Engineer: A phenylalanine on a beta strand marks this site on a LytTR family transcriptional regulator from Clostridia.

The target is: MKIIIEPGDMEEPEVIIRGRSGSEEVRQLLELLGGAGGISQIPLYAEEKEYFFRPEEISYFLTEGGKVSAYLESGVYEAKGRLYELARQLHHRGFIQISKSTVINAAMVAFVEVEFSGNYTAFLKDGKTKLLISRNYMKDFRKYIMEGR

The starting 93-residue minibinder is: GLVLEPIDEVEVDVTRSSPKEEIRDKLIALGKEYVKGGVQIIFFASKPNYYTLELFLYDPKKGRKLPLPLYIEAEFTEEDKLIAKVYKVLKVN

Predicted complex (target, then binder):
Amino acid sequence: MKIIIEPGDMEEPEVIIRGRSGSEEVRQLLELLGGAGGISQIPLYAEEKEYFFRPEEISYFLTEGGKVSAYLESGVYEAKGRLYELARQLHHRGFIQISKSTVINAAMVAFVEVEFSGNYTAFLKDGKTKLLISRNYMKDFRKYIMEGR
Amino acid sequence: GLVLEPIDEVEVDVTRSSPKEEIRDKLIALGKEYVKGGVQIIFFASKPNYYTLELFLYDPKKGRKLPLPLYIEAEFTEEDKLIAKVYKVLKVN
């Protein structure tokens, strides 16, 4: 195994694994970097590259045209899998589905405005994103916030 | 329902002609004076001349929220003053 250390001014180091995709050696390296005990990072995709992010870096997932996008402060990435599968996988990390098309990270919510019409609008901490909590999801969302997982 | 303990009563610097967004933002700021730390999730609701705010603490590391720690009920008086009553939530039934 070849190890290269390049000097740089980055706030955090980067790890680049060059090797045959799906090899045992690459899998073992990913396990060592991922830590013990469970899912610690989520694979997301952009420009044919695989990026690994902590769930707390993800603001929400959105489905458009059969594709699931993950929205982060650093950008927008593609997620593999169906929206409900991501919600189930990340439910213990503060993620809950709030409409047919959206799974939100509850930790990113600044406040919820209750509409007289019966819908809720989640205003995110970025000060610019507003997400509709649809009528069929409101009771479960409120329960999730009040009771936890 | 909520079991509430009154802890404060505050006049909020708005009038009936103030935009709803200004009233909302000032009530949110008021609520945050009473609760520090953690991830805070706030539910704001309005009717004519009457507003409520529920503030929840949420801890993503523990995978649960704490009980609702704060409730605010605000209503305009006949003198065009918004009086916010601040409550500690003791129990949720």

How do they meet?

Analyst: All structures and binding effects here are inferred by computation, not observed. The binder's second strand pairs with target Val112 and Val114. Its first helix covers target Phe111 and Glu113, and its third strand reaches target Arg142, Ile145 and Met146.

Engineer: Does the first step, Lys20Tyr with Ile28Leu and Ala45Trp, leave the binder's affinity intact?

Analyst: Yes, predicted affinity is about the same, so the start remains the running best. In the first helix, Tyr20 replaces a salt bridge to target Glu113 with a hydrogen bond and packing, while Leu28 still meets target Phe111. Loop residue Trp45 rests on target Val114, without net benefit for the trio.

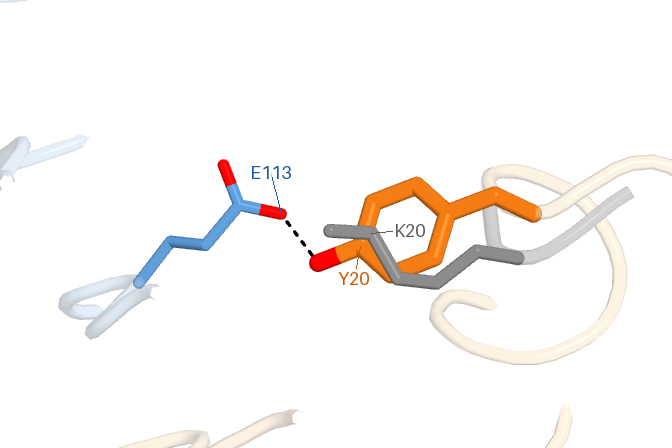
Lys20Tyr beside target Glu113, with the old side chain gray, the new one orange and target residues blue. Only one of the repeated predictions is pictured each time, with dashes for its possible hydrogen bonds; the discussion ignores those that don't recur across predictions.

Engineer: Explain what Phe44Asp does to binding.

Analyst: It leaves predicted binding essentially unchanged and is not kept. This second-strand position loses its backbone hydrogen bonds to target Val112 and Val114. The binder shifts, and its Ile41 takes over from Ile42 in bonding to target Val112, perhaps compensating.

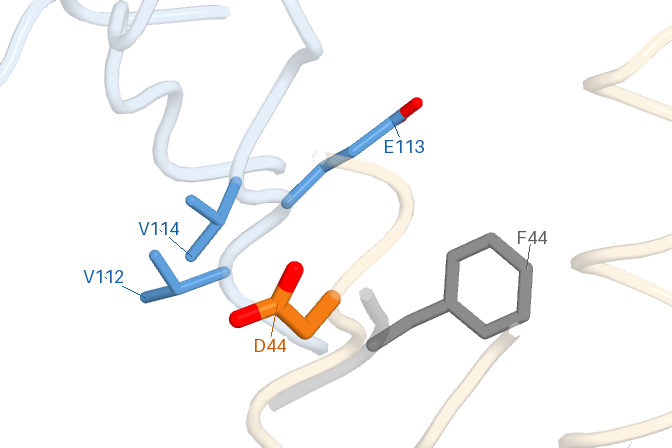
Phe44Asp with target Val112, Glu113 and Val114.

Engineer: What consequence do Phe43Tyr and Ala45Ser have?

Analyst: Modelled binding becomes weaker. Tyr43 keeps target Val112 and Phe141 as neighbours and adds target Tyr120 and Arg142, while Ser45, like alanine, only grazes target Val114. Burying a hydroxyl may be costly, but neither mutation is tested alone.

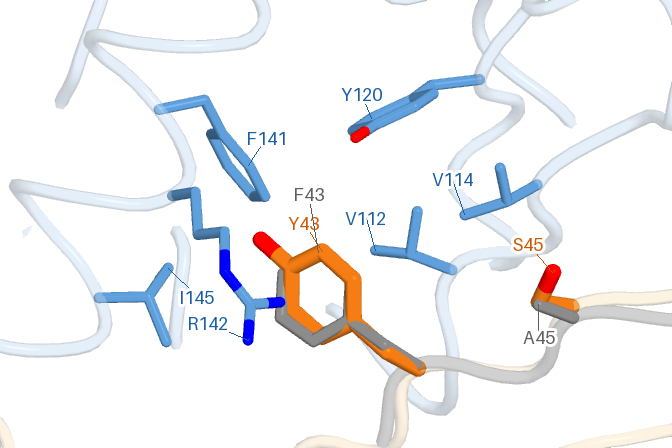
Phe43Tyr and Ala45Ser with target Val112, Val114, Tyr120, Phe141 and Arg142.

Engineer: Does Val39Ala leave affinity intact?

Analyst: Yes, computed affinity holds, and the start stays the running best. On the second strand, Val39 only brushes target Ala107 and Lys125, so alanine probably gives up little by losing touch.

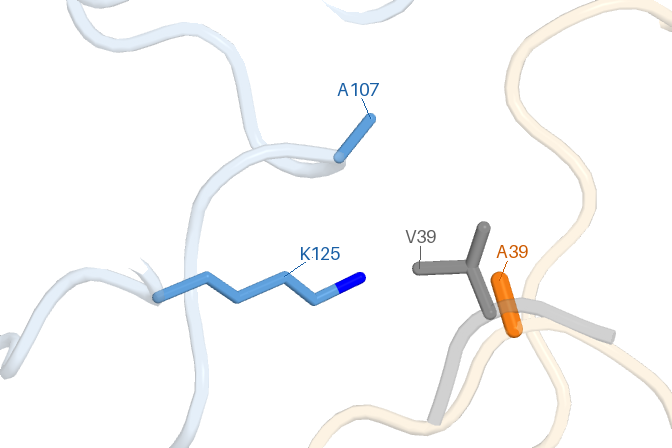
Val39Ala with target Ala107 and Lys125.

Engineer: Explain what Gly38Asn, Gln40Ile and Lys65Gly do together.

Analyst: They enhance predicted binding and become the running best. Gln40 hardly reaches the target, whereas Ile40 nestles against its Ala106, Val109 and Ile145, a nonpolar patch suited to a branched hydrocarbon. Gly65, on the fourth strand, gains a backbone hydrogen bond to target Ile145, and loop residue Asn38 skims target Lys125. Binder Ile41 now pairs with target Ala110 and Val112. The credit belongs to the set.

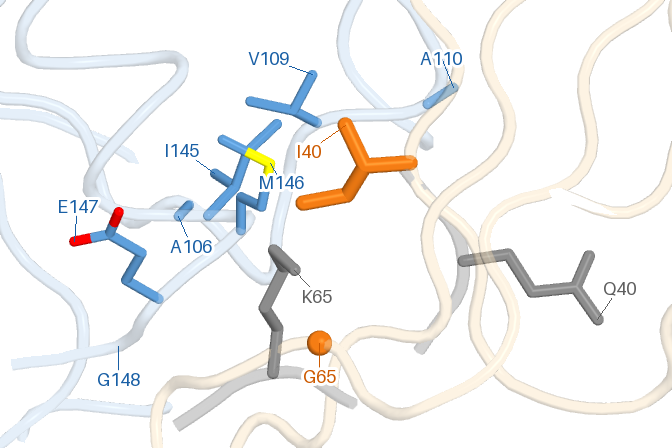
Gln40Ile and Lys65Gly with target Ala106, Val109, Ile145 and Met146.

Engineer: What consequence does Gly65Trp then have?

Analyst: Predicted binding weakens, so glycine stays. Tryptophan lies against target Ala106, Ala107 and Ile145, but the backbone bond disappears, and binder Ile40 and Tyr58 both lose target Ala106. The large ring may crowd a patch that is already filled.

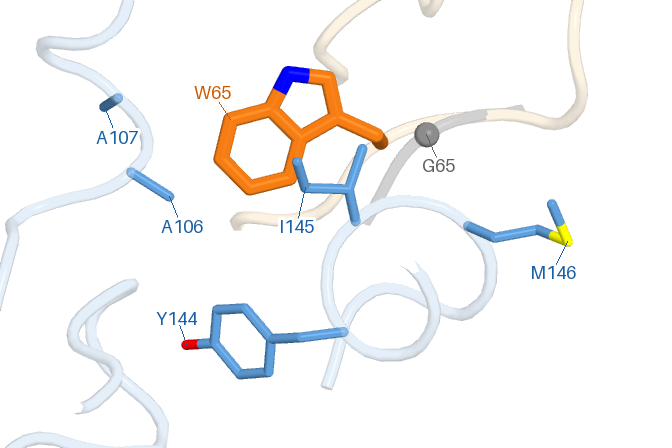
Gly65Trp with target Ala106, Ala107 and Ile145.

Engineer: Do Lys20His and Ile41Met leave affinity where it is?

Analyst: No, predicted affinity actually increases, and both are carried forward. His20 hydrogen-bonds to target Glu113 in place of the salt bridge. Met41 keeps isoleucine's backbone bonds and its contact with target Phe111, while binder Arg24 gains target Phe123. Flexible methionine may fit better, though the two contributions cannot be separated.

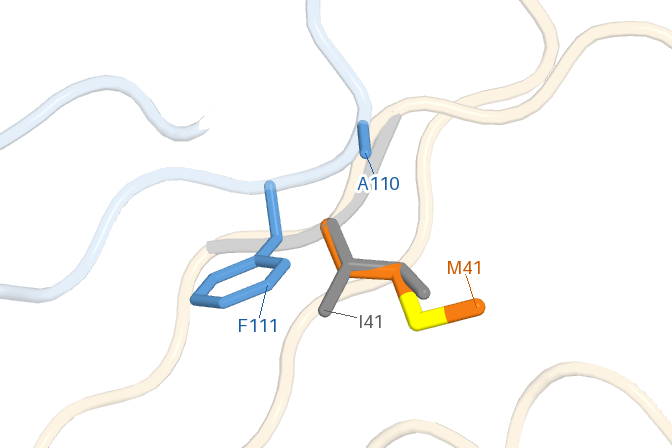
Ile41Met with target Ala110 and Phe111.

Engineer: Explain the effect of Arg24Lys with Lys62Leu.

Analyst: The pair greatly impairs modelled binding. In the first helix, Lys24 retains target Phe111 and the salt bridge to target Glu113, but lacks arginine's packing against target Glu113 and Phe123. Loop residue Leu62 loses a faint touch on target Arg149, and binder Ile40 leaves its nonpolar patch. Charge alone may not replace arginine's broad, flat end group.

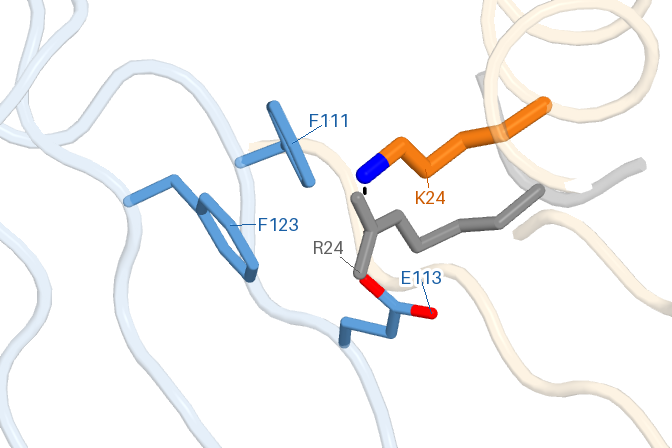
Arg24Lys with target Phe111, Glu113 and Phe123.

Engineer: What follows from Phe44Leu, Tyr58Phe and Lys62Thr?

Analyst: Binding is predicted to weaken. Leu44 still meets target Val114, and Thr62 grazes target His92. On the third strand, Phe58 adds target Gly94, Tyr144 and Ile145 to its neighbours. These contacts do not explain the loss.

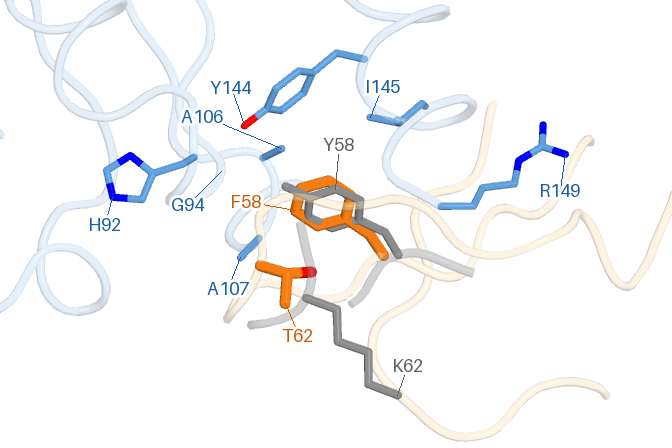
Tyr58Phe and Lys62Thr with target His92, Gly94, Ala106, Tyr144 and Ile145.

Engineer: Does Ile28Tyr preserve affinity?

Analyst: No, computed affinity drops sharply. Tyrosine keeps target Phe111 and also reaches target Ala110, while binder Ile40 loses target Ala106. Since leucine is tolerated in the first step, this helix position seems to suit an aliphatic side chain over a bulky, polar-tipped ring.

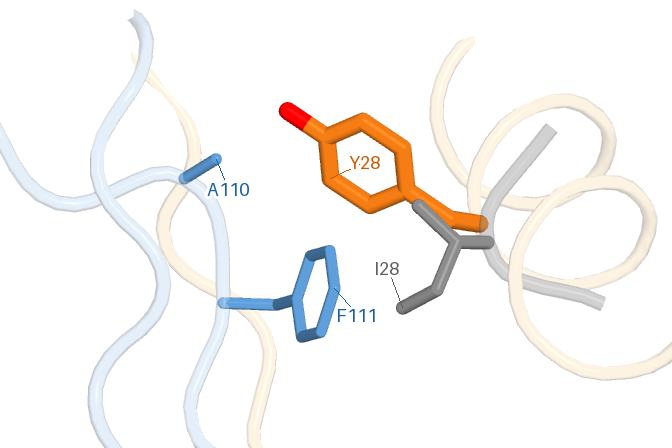
Ile28Tyr with target Ala110 and Phe111.

Engineer: Explain what Arg24Lys does alongside Phe56Trp and Arg64Leu.

Analyst: Together they severely impair predicted binding. Lys24 again misses target Phe123. On the third strand, Trp56 keeps target Met146 but loses target Arg142 and Ile145, and Leu64 makes only glancing contact. The binder shifts, bringing its Glu21 near the like-charged target Glu113. Both steps containing Arg24Lys fare badly, which casts suspicion on it without isolating it.

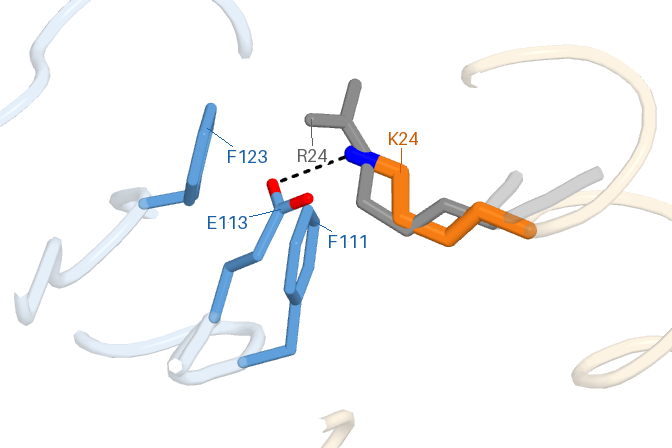
Arg24Lys with target Phe111, Glu113 and Phe123.

Engineer: What consequence does Phe44Asp have on the current running best?

Analyst: Predicted binding becomes stronger, and the mutation is kept. Both side chains rest against target Val114, so the contacts offer no clear reason. In the starting design, where this mutation is neutral, position 44 has backbone bonds to lose. Here it has none with the target, which may account for the difference.

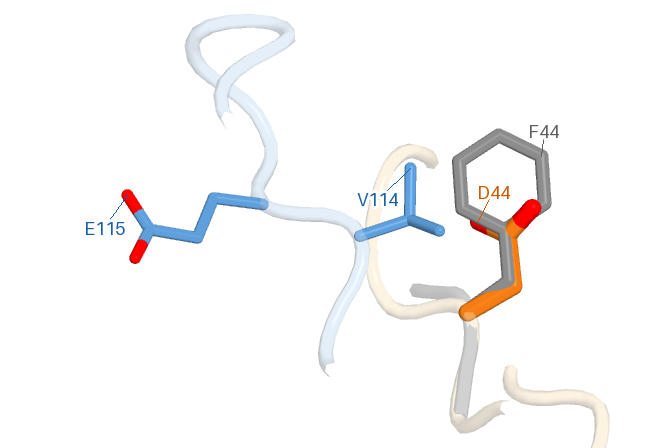
Phe44Asp with target Val114 and Glu115.

Engineer: Does Pro67Gly leave affinity unchanged?

Analyst: No, modelled affinity rises, giving a new running best. Neither residue at this fourth-strand position holds the target steadily, so the effect is probably indirect, perhaps through a freer backbone. Binder Asn38 gains a hydrogen bond to target Lys125, and binder Leu68 meets target Met146. Meanwhile, binder Gly65 loses its backbone bond and binder Arg24 loses target Phe123, so neither contact appears essential.

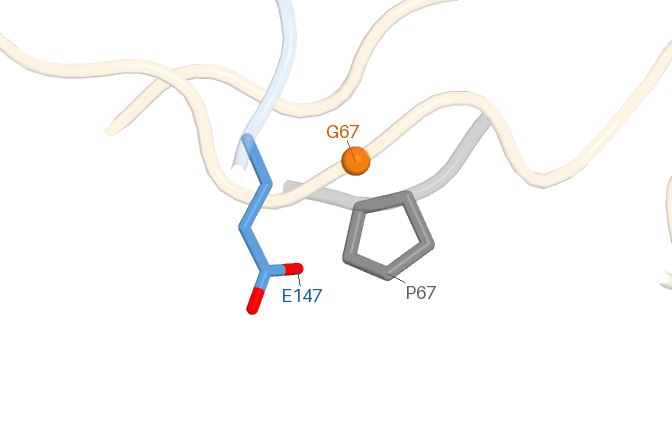
Pro67Gly with target Glu147.

Engineer: Explain what Phe43Met, Tyr58Arg and Leu68Lys do.

Analyst: They impair predicted binding. Met43 keeps the backbone bonds but no longer leans on target Glu113. Arg58 trades packing against target Ala106 and Ala107 for hydrogen bonds to the backbone of target Tyr144 and Ile145. Loop residue Lys68 puts a positive charge near target Arg142. Lost packing and repulsion could both contribute.

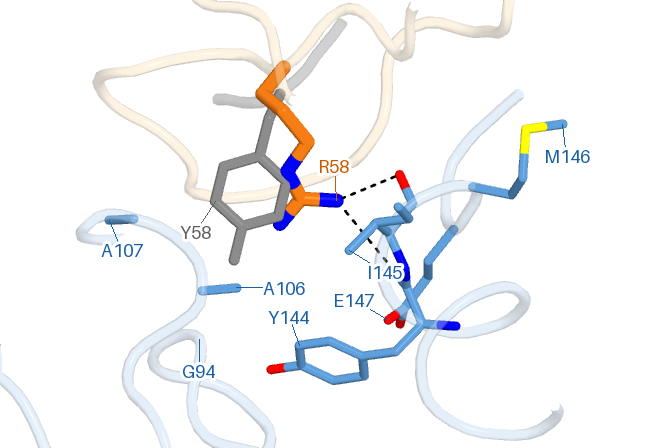
Tyr58Arg with target Ala106, Ala107, Tyr144 and Ile145.

Engineer: What consequence do Ala45Ile and Leu68Phe have?

Analyst: Essentially none for predicted binding, so neither is kept. Ile45 retains the backbone bond to target Val114 and adds packing against target Glu113 and Glu115, whose charged side chains may offer little reward. Phe68 meets target Met146 as leucine does.

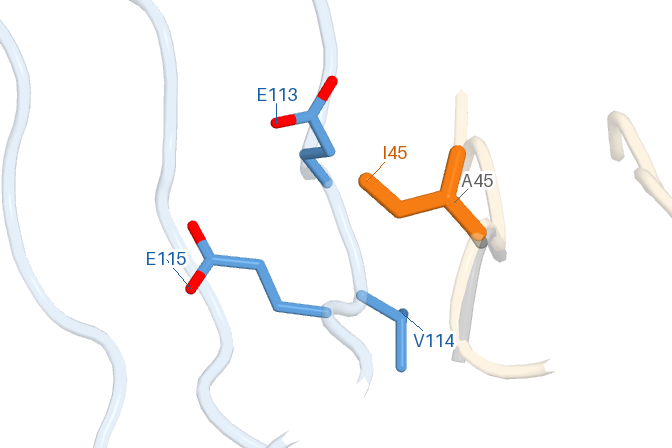
Ala45Ile with target Glu113, Val114 and Glu115.

Engineer: Which design is best overall?

Analyst: The one carrying Lys20His, Gly38Asn, Gln40Ile, Ile41Met, Phe44Asp, Lys65Gly and Pro67Gly. It is predicted to bind far better than the start, with a confidently modelled interface.

Its sequence is: GLVLEPIDEVEVDVTRSSPHEEIRDKLIALGKEYVKGNVIMIFDASKPNYYTLELFLYDPKKGRGLGLPLYIEAEFTEEDKLIAKVYKVLKVN

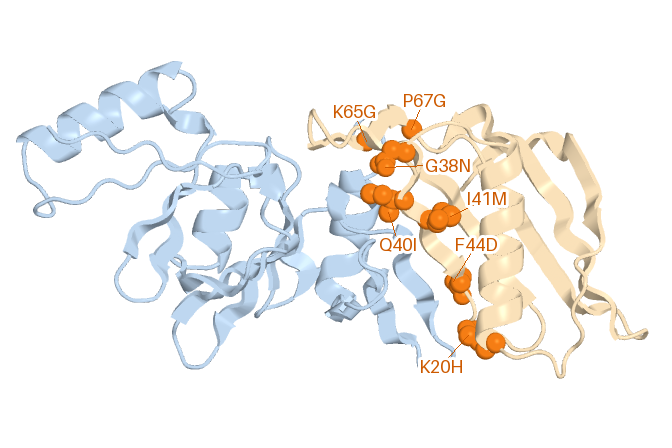
The whole final complex, with the target pale blue, the binder pale orange and side chains that differ from the start as orange spheres.

Engineer: What does this target want from a binder?

Analyst: The predictions favor backbone pairing from binder positions 41, 43, 45 and 46 to target Ala110, Val112 and Val114. Around target Phe111 and Glu113, they favor Arg24, an aliphatic residue at 28, and Met41 together with hydrogen-bonding His20. Over target Ala106, Ile145 and Met146, they favor nonpolar packing from Ile40, Phe56 and Tyr58, with binder Glu54 pairing with target Arg142 nearby. Binder Asp44 and Gly67 each help in the later designs.

They disfavor tyrosine at 28 and tryptophan at 65. Less certainly, because these mutations come in groups, they also disfavor lysine at 24 or 68 and replacing the binder's Phe43, Phe56 or Tyr58.